The target is the flagellar secretion chaperone FliS from Gammaproteobacteria.

Target sequence: MFTEESGFDAYQQVDVEAQAAAASPYQLVLMLIEGFLDTLTRAEGHMEAKRFKEKGEAIARCLDIIGGLNSALDMERGGEMAEQMNRLYDFCSLRLFEASTGNDATKLAEVREVMTNIQEGWKNFGVAHGNN

Starting nanobody, numbered sequentially along the chain: QVQLVESGGGLVQPGRSLRLSCAASGYNIRHRIMAWYRQAPGKQRELVASITSRGSTNYADSVKGRFTISRDNGKNTVYLQMNSLKPEDTAVYYCNVNGSRYWGQGTQVTVSS

The two are predicted to dock like this:
Amino acid sequence: MFTEESGFDAYQQVDVEAQAAAASPYQLVLMLIEGFLDTLTRAEGHMEAKRFKEKGEAIARCLDIIGGLNSALDMERGGEMAEQMNRLYDFCSLRLFEASTGNDATKLAEVREVMTNIQEGWKNFGVAHGNN
Amino acid sequence: QVQLVESGGGLVQPGRSLRLSCAASGYNIRHRIMAWYRQAPGKQRELVASITSRGSTNYADSVKGRFTISRDNGKNTVYLQMNSLKPEDTAVYYCNVNGSRYWGQGTQVTVSS
Repeated sequence: MFTEESGFDAYQQVDVEAQAAAASPYQLVLMLIEGFLDTLTRAEGHMEAKRFKEKGEAIARCLDIIGGLNSALDMERGGEMAEQMNRLYDFCSLRLFEASTGNDATKLAEVREVMTNIQEGWKNFGVAHGNN
Repeated sequence: QVQLVESGGGLVQPGRSLRLSCAASGYNIRHRIMAWYRQAPGKQRELVASITSRGSTNYADSVKGRFTISRDNGKNTVYLQMNSLKPEDTAVYYCNVNGSRYWGQGTQVTVSS
């Protein structure tokens, strides 16, 4: 079952740009990153146990979460940060796809490192700007 | 309900071209990796081409330089332009989103003299 990120996008629609920061974009991104890392851990476990069907399903869910993170970026103002984040998500998406098709755990490890760094960056941004 | 519908297959002579389409409904392809796979009789399904949300592409060695994957997010559709077709390209072609379990019915491509 695919996650319905377009429903999230509709809920996150910002008719008044001044109120976007008050609602959820920060919290939504953090929730998605946390869900991503949990799901990635499941994929790593399945790959180690050679449960390749379950691994493929977990990786496909990780890719759906990346789609949600990209959709959340589309709802924020653009700029260099959004573009950099989009490139990082694209890199992770490619690595996840390659990990799934090639059963390559090293690509999952690369993705975990990038996403963990992104998570820390978001947490530090939230602390500095009062978003906890 | 998520649906992927492939079309554009057919019988063609070697050296000719075909363009496959995959229309998605119930699902937005904008931020997903889209891919084309193919399965010849008696063989395993193989990845042919993939395209990321930002347009980065990858191809199987057997089709590099001959096939081009593209996407039109506004039409929620993915394409595979197949040039210089060879008999070994004969297969059922399937599109797929994110490597998921969702598959369409496929479209038959037959390259024969």

All structures and outcomes described here are computed predictions, with no affinity measurements behind them.

The first candidate carries S50D/R54E in CDR2. Binder Ser50 rests against target Phe97, while Arg54 forms a salt bridge with target Glu83 and lies along Asn86, Arg87 and Asp90. The pair ranks far lower than the starting design, and no reliable binding mode emerges. Burying a carboxylate against Phe97 and placing another near Glu83 and Asp90 could each be costly.

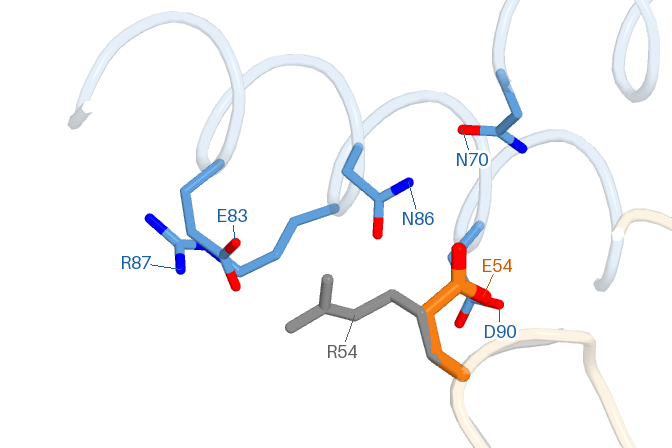
R54E overlaid on the earlier pose near target Glu83, Arg87 and Asp90, with the old side chain gray, the new one orange and target residues blue. These views use one predicted model apiece and draw its polar contacts as dashes; a bond that most other predictions lack is treated as absent in the text.

R54L alone removes the same arginine, which pairs with target Glu83 but also sits near the positive Arg87. The ranking is essentially unchanged, so the starting design remains the current lead. Leu54 touches target Asp90 and hydrogen-bonds to it through the backbone, and binder Asn98 gains a bond to the backbone of target Leu63. The salt bridge appears dispensable, perhaps because its loss also relieves repulsion.

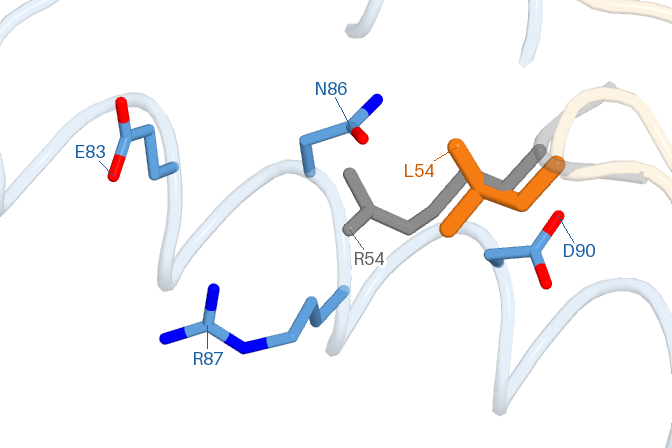
R54L beside target Glu83, Asn86, Arg87 and Asp90.

R54Y/S100K changes that arginine together with binder Ser100, a CDR3 residue that grazes target Ala60. This candidate is expected to be a weaker binder. Tyr54 contacts only Asp90 on FliS, Lys100 remains peripheral, and the nanobody shifts, separating its His31 from target Gly67. Either replacement could be responsible.

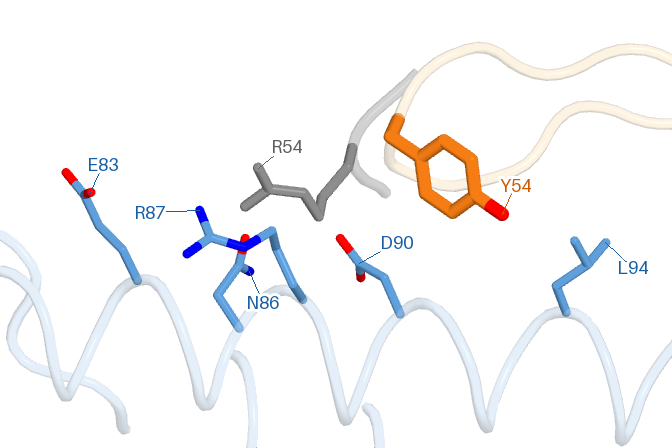
R54Y with target Glu83, Asn86, Arg87, Asp90 and Leu94.

In R30F/G99D, the binder gives up CDR1 Arg30, salt-bridged to target Asp74, and CDR3 Gly99, which scarcely reaches target Ala60 and Phe97. The result is a predicted loss. Asp99 meets target Phe97 and hydrogen-bonds to target Ser100, but Phe30 finds no stable partner, and in the shifted pose binder His31 loses its bond to Asp74. The new contacts probably fail to repay those lost at Asp74.

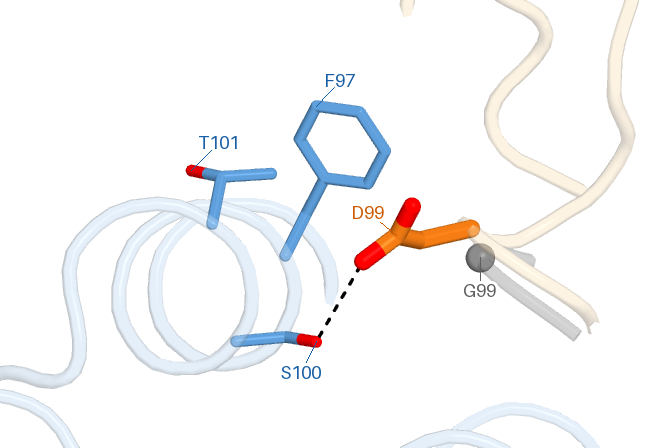
G99D near target Phe97, Ser100 and Thr101.

Y27W/N98Y enlarges two binder residues that hydrogen-bond to target Asp64: Tyr27 in CDR1 and Asn98 in CDR3, which also touches target Leu63. The combination is computed to be strongly unfavorable. No dependable pose is found, possibly because the larger rings disrupt the polar contacts around Asp64.

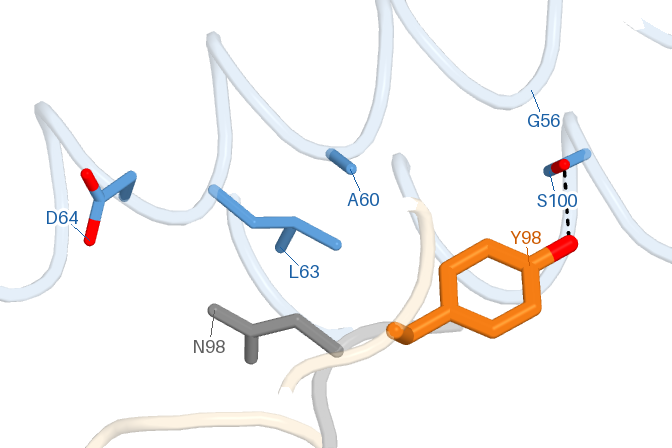
N98Y among target Gly56, Ala60, Leu63, Asp64 and Ser100.

N98Y/R101K pairs the same tyrosine with a replacement of binder Arg101, the salt-bridge partner of target Glu57. It ranks far lower and cannot be placed with confidence. Since lysine preserves the charge, suspicion falls on the bulky Tyr98 shared with the previous candidate, although that replacement is not tested alone.

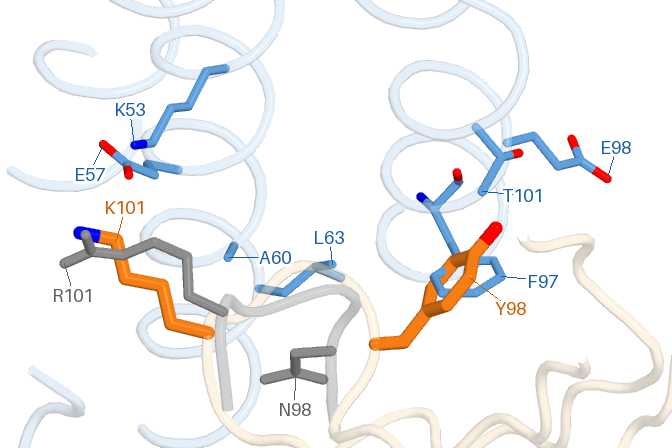
N98Y/R101K overlaid on the earlier pose, near target Glu57, Ala60, Leu63 and Phe97.

Y27F/R101D removes the binder hydroxyl directed at target Asp64 and reverses the charge facing target Glu57. A large predicted loss follows, with no well-defined complex. Giving up both polar links at once may leave the binder poorly anchored on this acidic stretch.

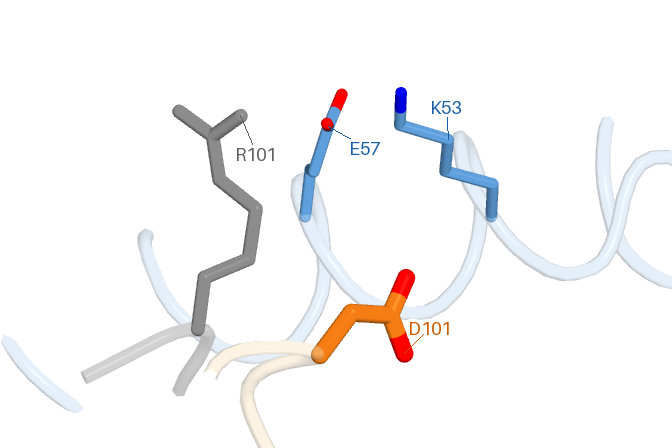
R101D, from Y27F/R101D, beside target Lys53 and Glu57.

R101D by itself isolates the replacement of the arginine paired with target Glu57. It is predicted to diminish binding, though less severely than the double replacement. The pose moves and Asp101 lies near Glu57, suggesting that repulsion has replaced attraction. The comparison implies that Y27F adds to the damage in the preceding candidate.

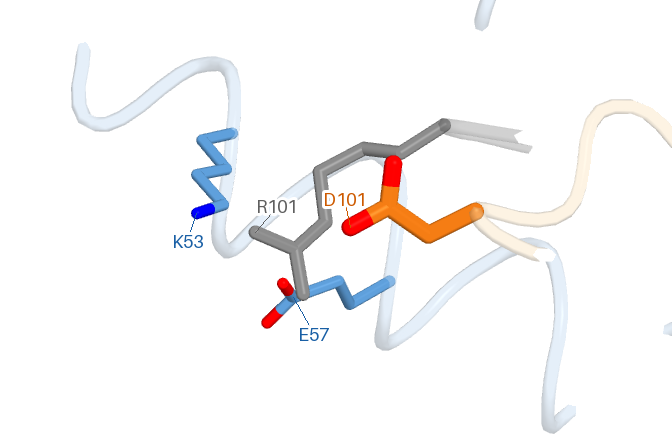
R101D alone, beside target Lys53 and Glu57.

H31E alters a CDR1 histidine that nestles against target Gly67, Asn70 and Ser71 and hydrogen-bonds to Asp74. The candidate is expected to be a much weaker binder. Its placement is unresolved, but a glutamate here would plausibly repel Asp74.

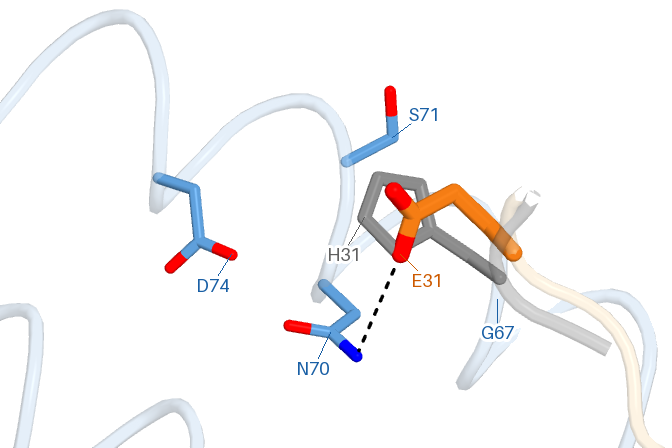
H31E with target Gly67, Asn70, Ser71 and Asp74.

T52N replaces a CDR2 threonine that hydrogen-bonds to target Asp90 and leans on Leu94. It ranks far below the current lead, still the starting design, and yields no trustworthy pose. Threonine offers a hydroxyl and a methyl group on one short branch, an arrangement that the longer asparagine probably cannot reproduce.

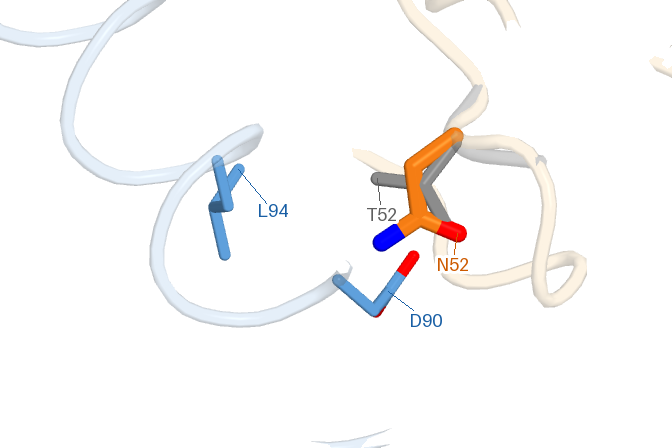
T52N overlaid on the earlier pose, beside target Asp90 and Leu94.

H31N/G99L exchanges the histidine bonded to target Asp74 and the glycine lying just at the reach of target Ala60 and Phe97. This pair is computed to be favorable and becomes the current lead. In a shifted pose, Leu99 packs against target Leu63 and Phe97, while Asn31 touches Asn70 and bonds to Ser71. Binder Arg32 and Asn98 gain hydrogen bonds to target Ser71 and the Leu63 backbone, respectively, although binder Arg30 loses its salt bridge. Covering the hydrophobic patch is a plausible source of the gain, but the two replacements are not separated.

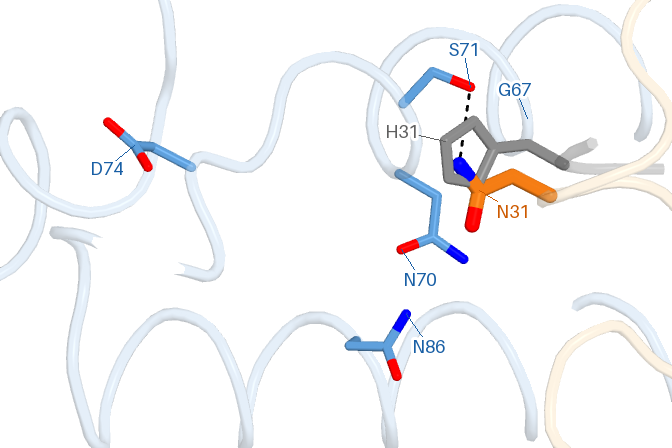
H31N among target Gly67, Asn70, Ser71, Asp74 and Asn86.

On this background, S50N/N98D changes the serine against target Phe97 and the asparagine bonded to target Asp64 and the Leu63 backbone. Binding is predicted to diminish sharply. Asn50 only brushes target Leu94, Asp98 hardly reaches Leu63 and Gly67, and binder Asn31 and Arg32 lose their bonds to Ser71. Aspartate lacks the amide hydrogen-bond donor and may repel Asp64, while Asn50 may fit poorly beside Phe97.

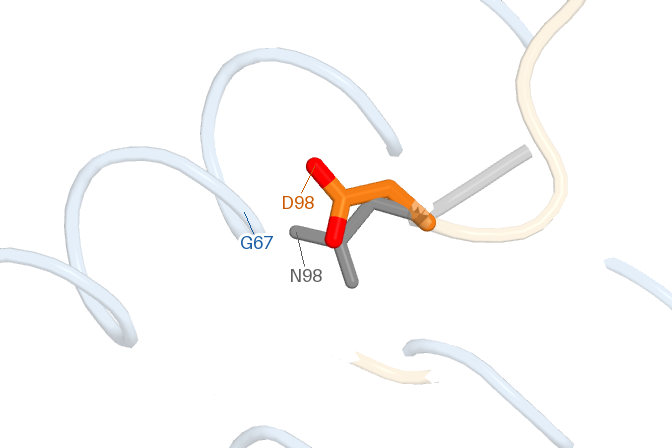
N98D near target Gly67, with the old binder overlaid on the new pose.

R32Q shortens and neutralizes a CDR1 arginine that hydrogen-bonds to target Ser71 and the Gly67 backbone. It ranks lower than the current lead. Gln32 keeps only a glancing contact with Gly67, presumably lacking the reach to maintain those bonds.

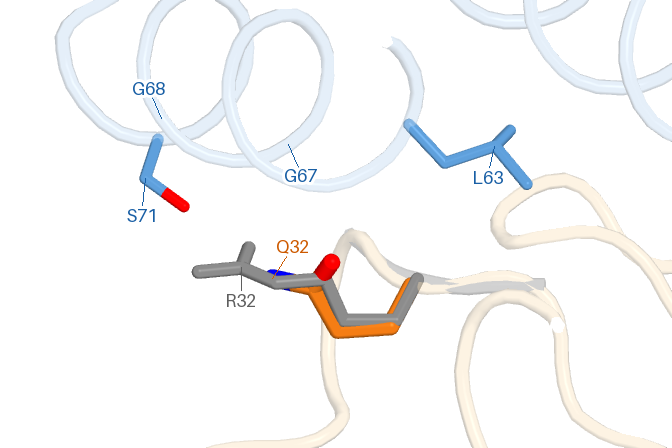
R32Q with target Leu63, Gly67, Gly68 and Ser71.

N31H/R54L restores histidine in place of the asparagine bonded to target Ser71 and replaces the arginine engaging target Glu83, Asn86, Arg87 and Asp90. The outcome is a predicted gain, and both replacements are carried forward. His31 bonds to target Asp74 again, and Leu54 lies across Asn86, Arg87 and Asp90. Binder Arg30 and Arg101 recover their salt bridges, while Arg32 loses its bond to Gly67. Because R54L alone was neutral earlier, the benefit may come from histidine or from the combination with Leu99.

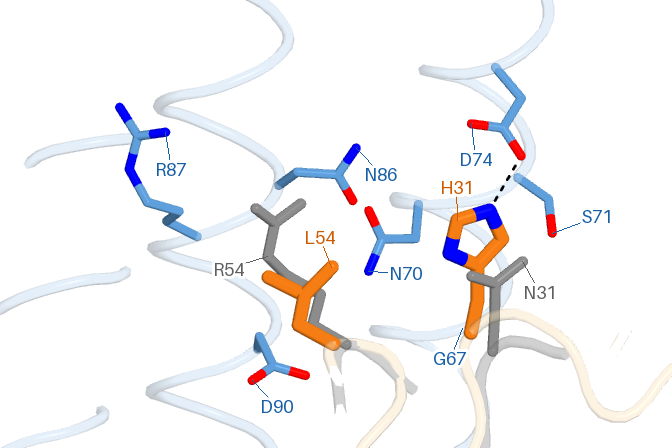
N31H/R54L with target Asn70, Ser71, Asp74, Asn86, Arg87 and Asp90.

S53E places an acid at a CDR2 position whose backbone hydrogen-bonds to target Asp90. It is predicted to boost binding and joins the current lead. Glu53 keeps the backbone bond and adds a hydrogen bond to target Asn86. Binder Ser56 now meets target Leu94, and binder Asn58 bonds to target Glu98. These additions apparently outweigh both the nearby negative charge of Asp90 and the renewed loss of the Arg30 salt bridge.

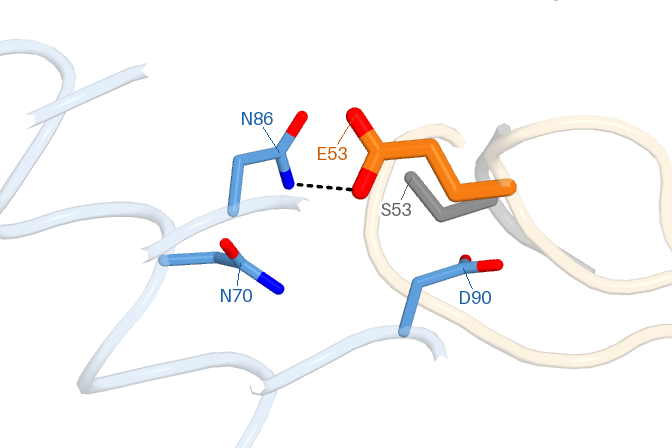
S53E beside target Asn70, Asn86 and Asp90.

L99F/Y102T alters the CDR3 leucine seated on target Leu63 and Phe97, along with a tyrosine that has no persistent contact. The candidate ranks far lower, and its binding mode is uncertain. A rigid phenyl ring may not fit where leucine does, though Tyr102 could also support the loop's shape.

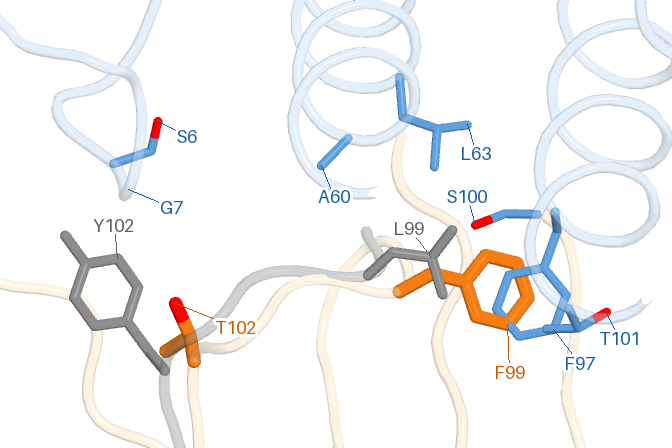
L99F/Y102T overlaid on the earlier pose, near target Ser6, Ala60, Leu63 and Phe97.

G26A/A35G adds a methyl group at binder Gly26, which has no lasting partner, and removes the one with which Ala35 touches target Phe97. The change is computed to be neutral and is not retained. Neither new residue holds a contact, but binder Arg32 meets target Gly67 and Glu53 bonds to target Asn70, perhaps compensating.

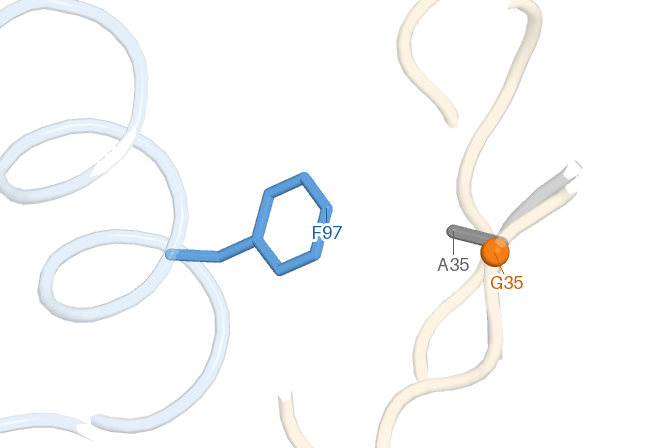
A35G beside target Phe97.

Y27W enlarges a binder tyrosine that by now only skims target Asp64. Predicted binding stays about level, and the current lead stands. Trp27 makes no stable contact, while binder Asn58 settles against target Glu98. Position 27 seems to matter little in this pose.

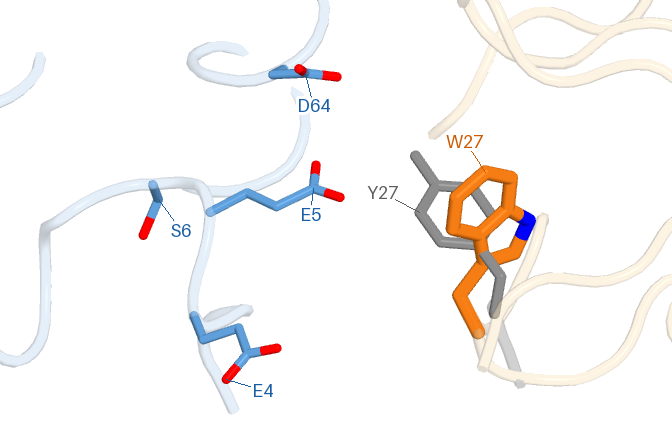
Y27W near target Glu4, Glu5, Ser6 and Asp64.

The best design overall carries S53E/R54L/G99L. It ranks far higher than the starting nanobody and has a confidently predicted interface.

Final sequence: QVQLVESGGGLVQPGRSLRLSCAASGYNIRHRIMAWYRQAPGKQRELVASITELGSTNYADSVKGRFTISRDNGKNTVYLQMNSLKPEDTAVYYCNVNLSRYWGQGTQVTVSS

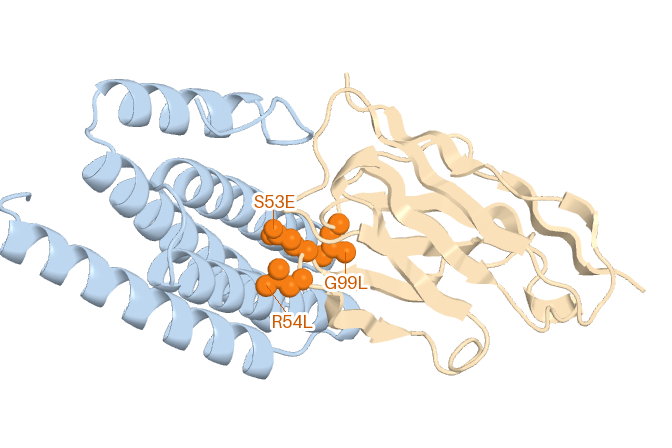
The final complex, with FliS pale blue, the nanobody pale orange and the side chains of S53E/R54L/G99L as orange spheres.

The predictions favor a binder that covers the hydrophobic helical surface of FliS at Leu63 and Phe97 with small or aliphatic side chains. Binder Ile33 and Leu99 reach both residues, while Leu47, Ser50 and the apparently dispensable Ala35 surround Phe97. Around this patch, the favored polar residues are closely matched to target aspartates: His31 to Asp74, Thr52 to Asp90, and Asn98 to Asp64. CDR2 extends the interface through Glu53, which bonds to target Asn86, and Leu54, which packs without needing a charge. Arginine is preferred to glutamine at binder position 32 and to aspartate at 101, although neither arginine is a steady contact in the final model.

The predictions disfavor an acid at binder position 31 and asparagine at 52. With less certainty, because the evidence comes from paired replacements, they also argue against tyrosine or aspartate at 98, phenylalanine or aspartate at 99, and aspartate or asparagine at 50. On this largely acidic face, added negative charge is favored only at position 53, where it finds a hydrogen-bond partner and leaves the backbone contact intact.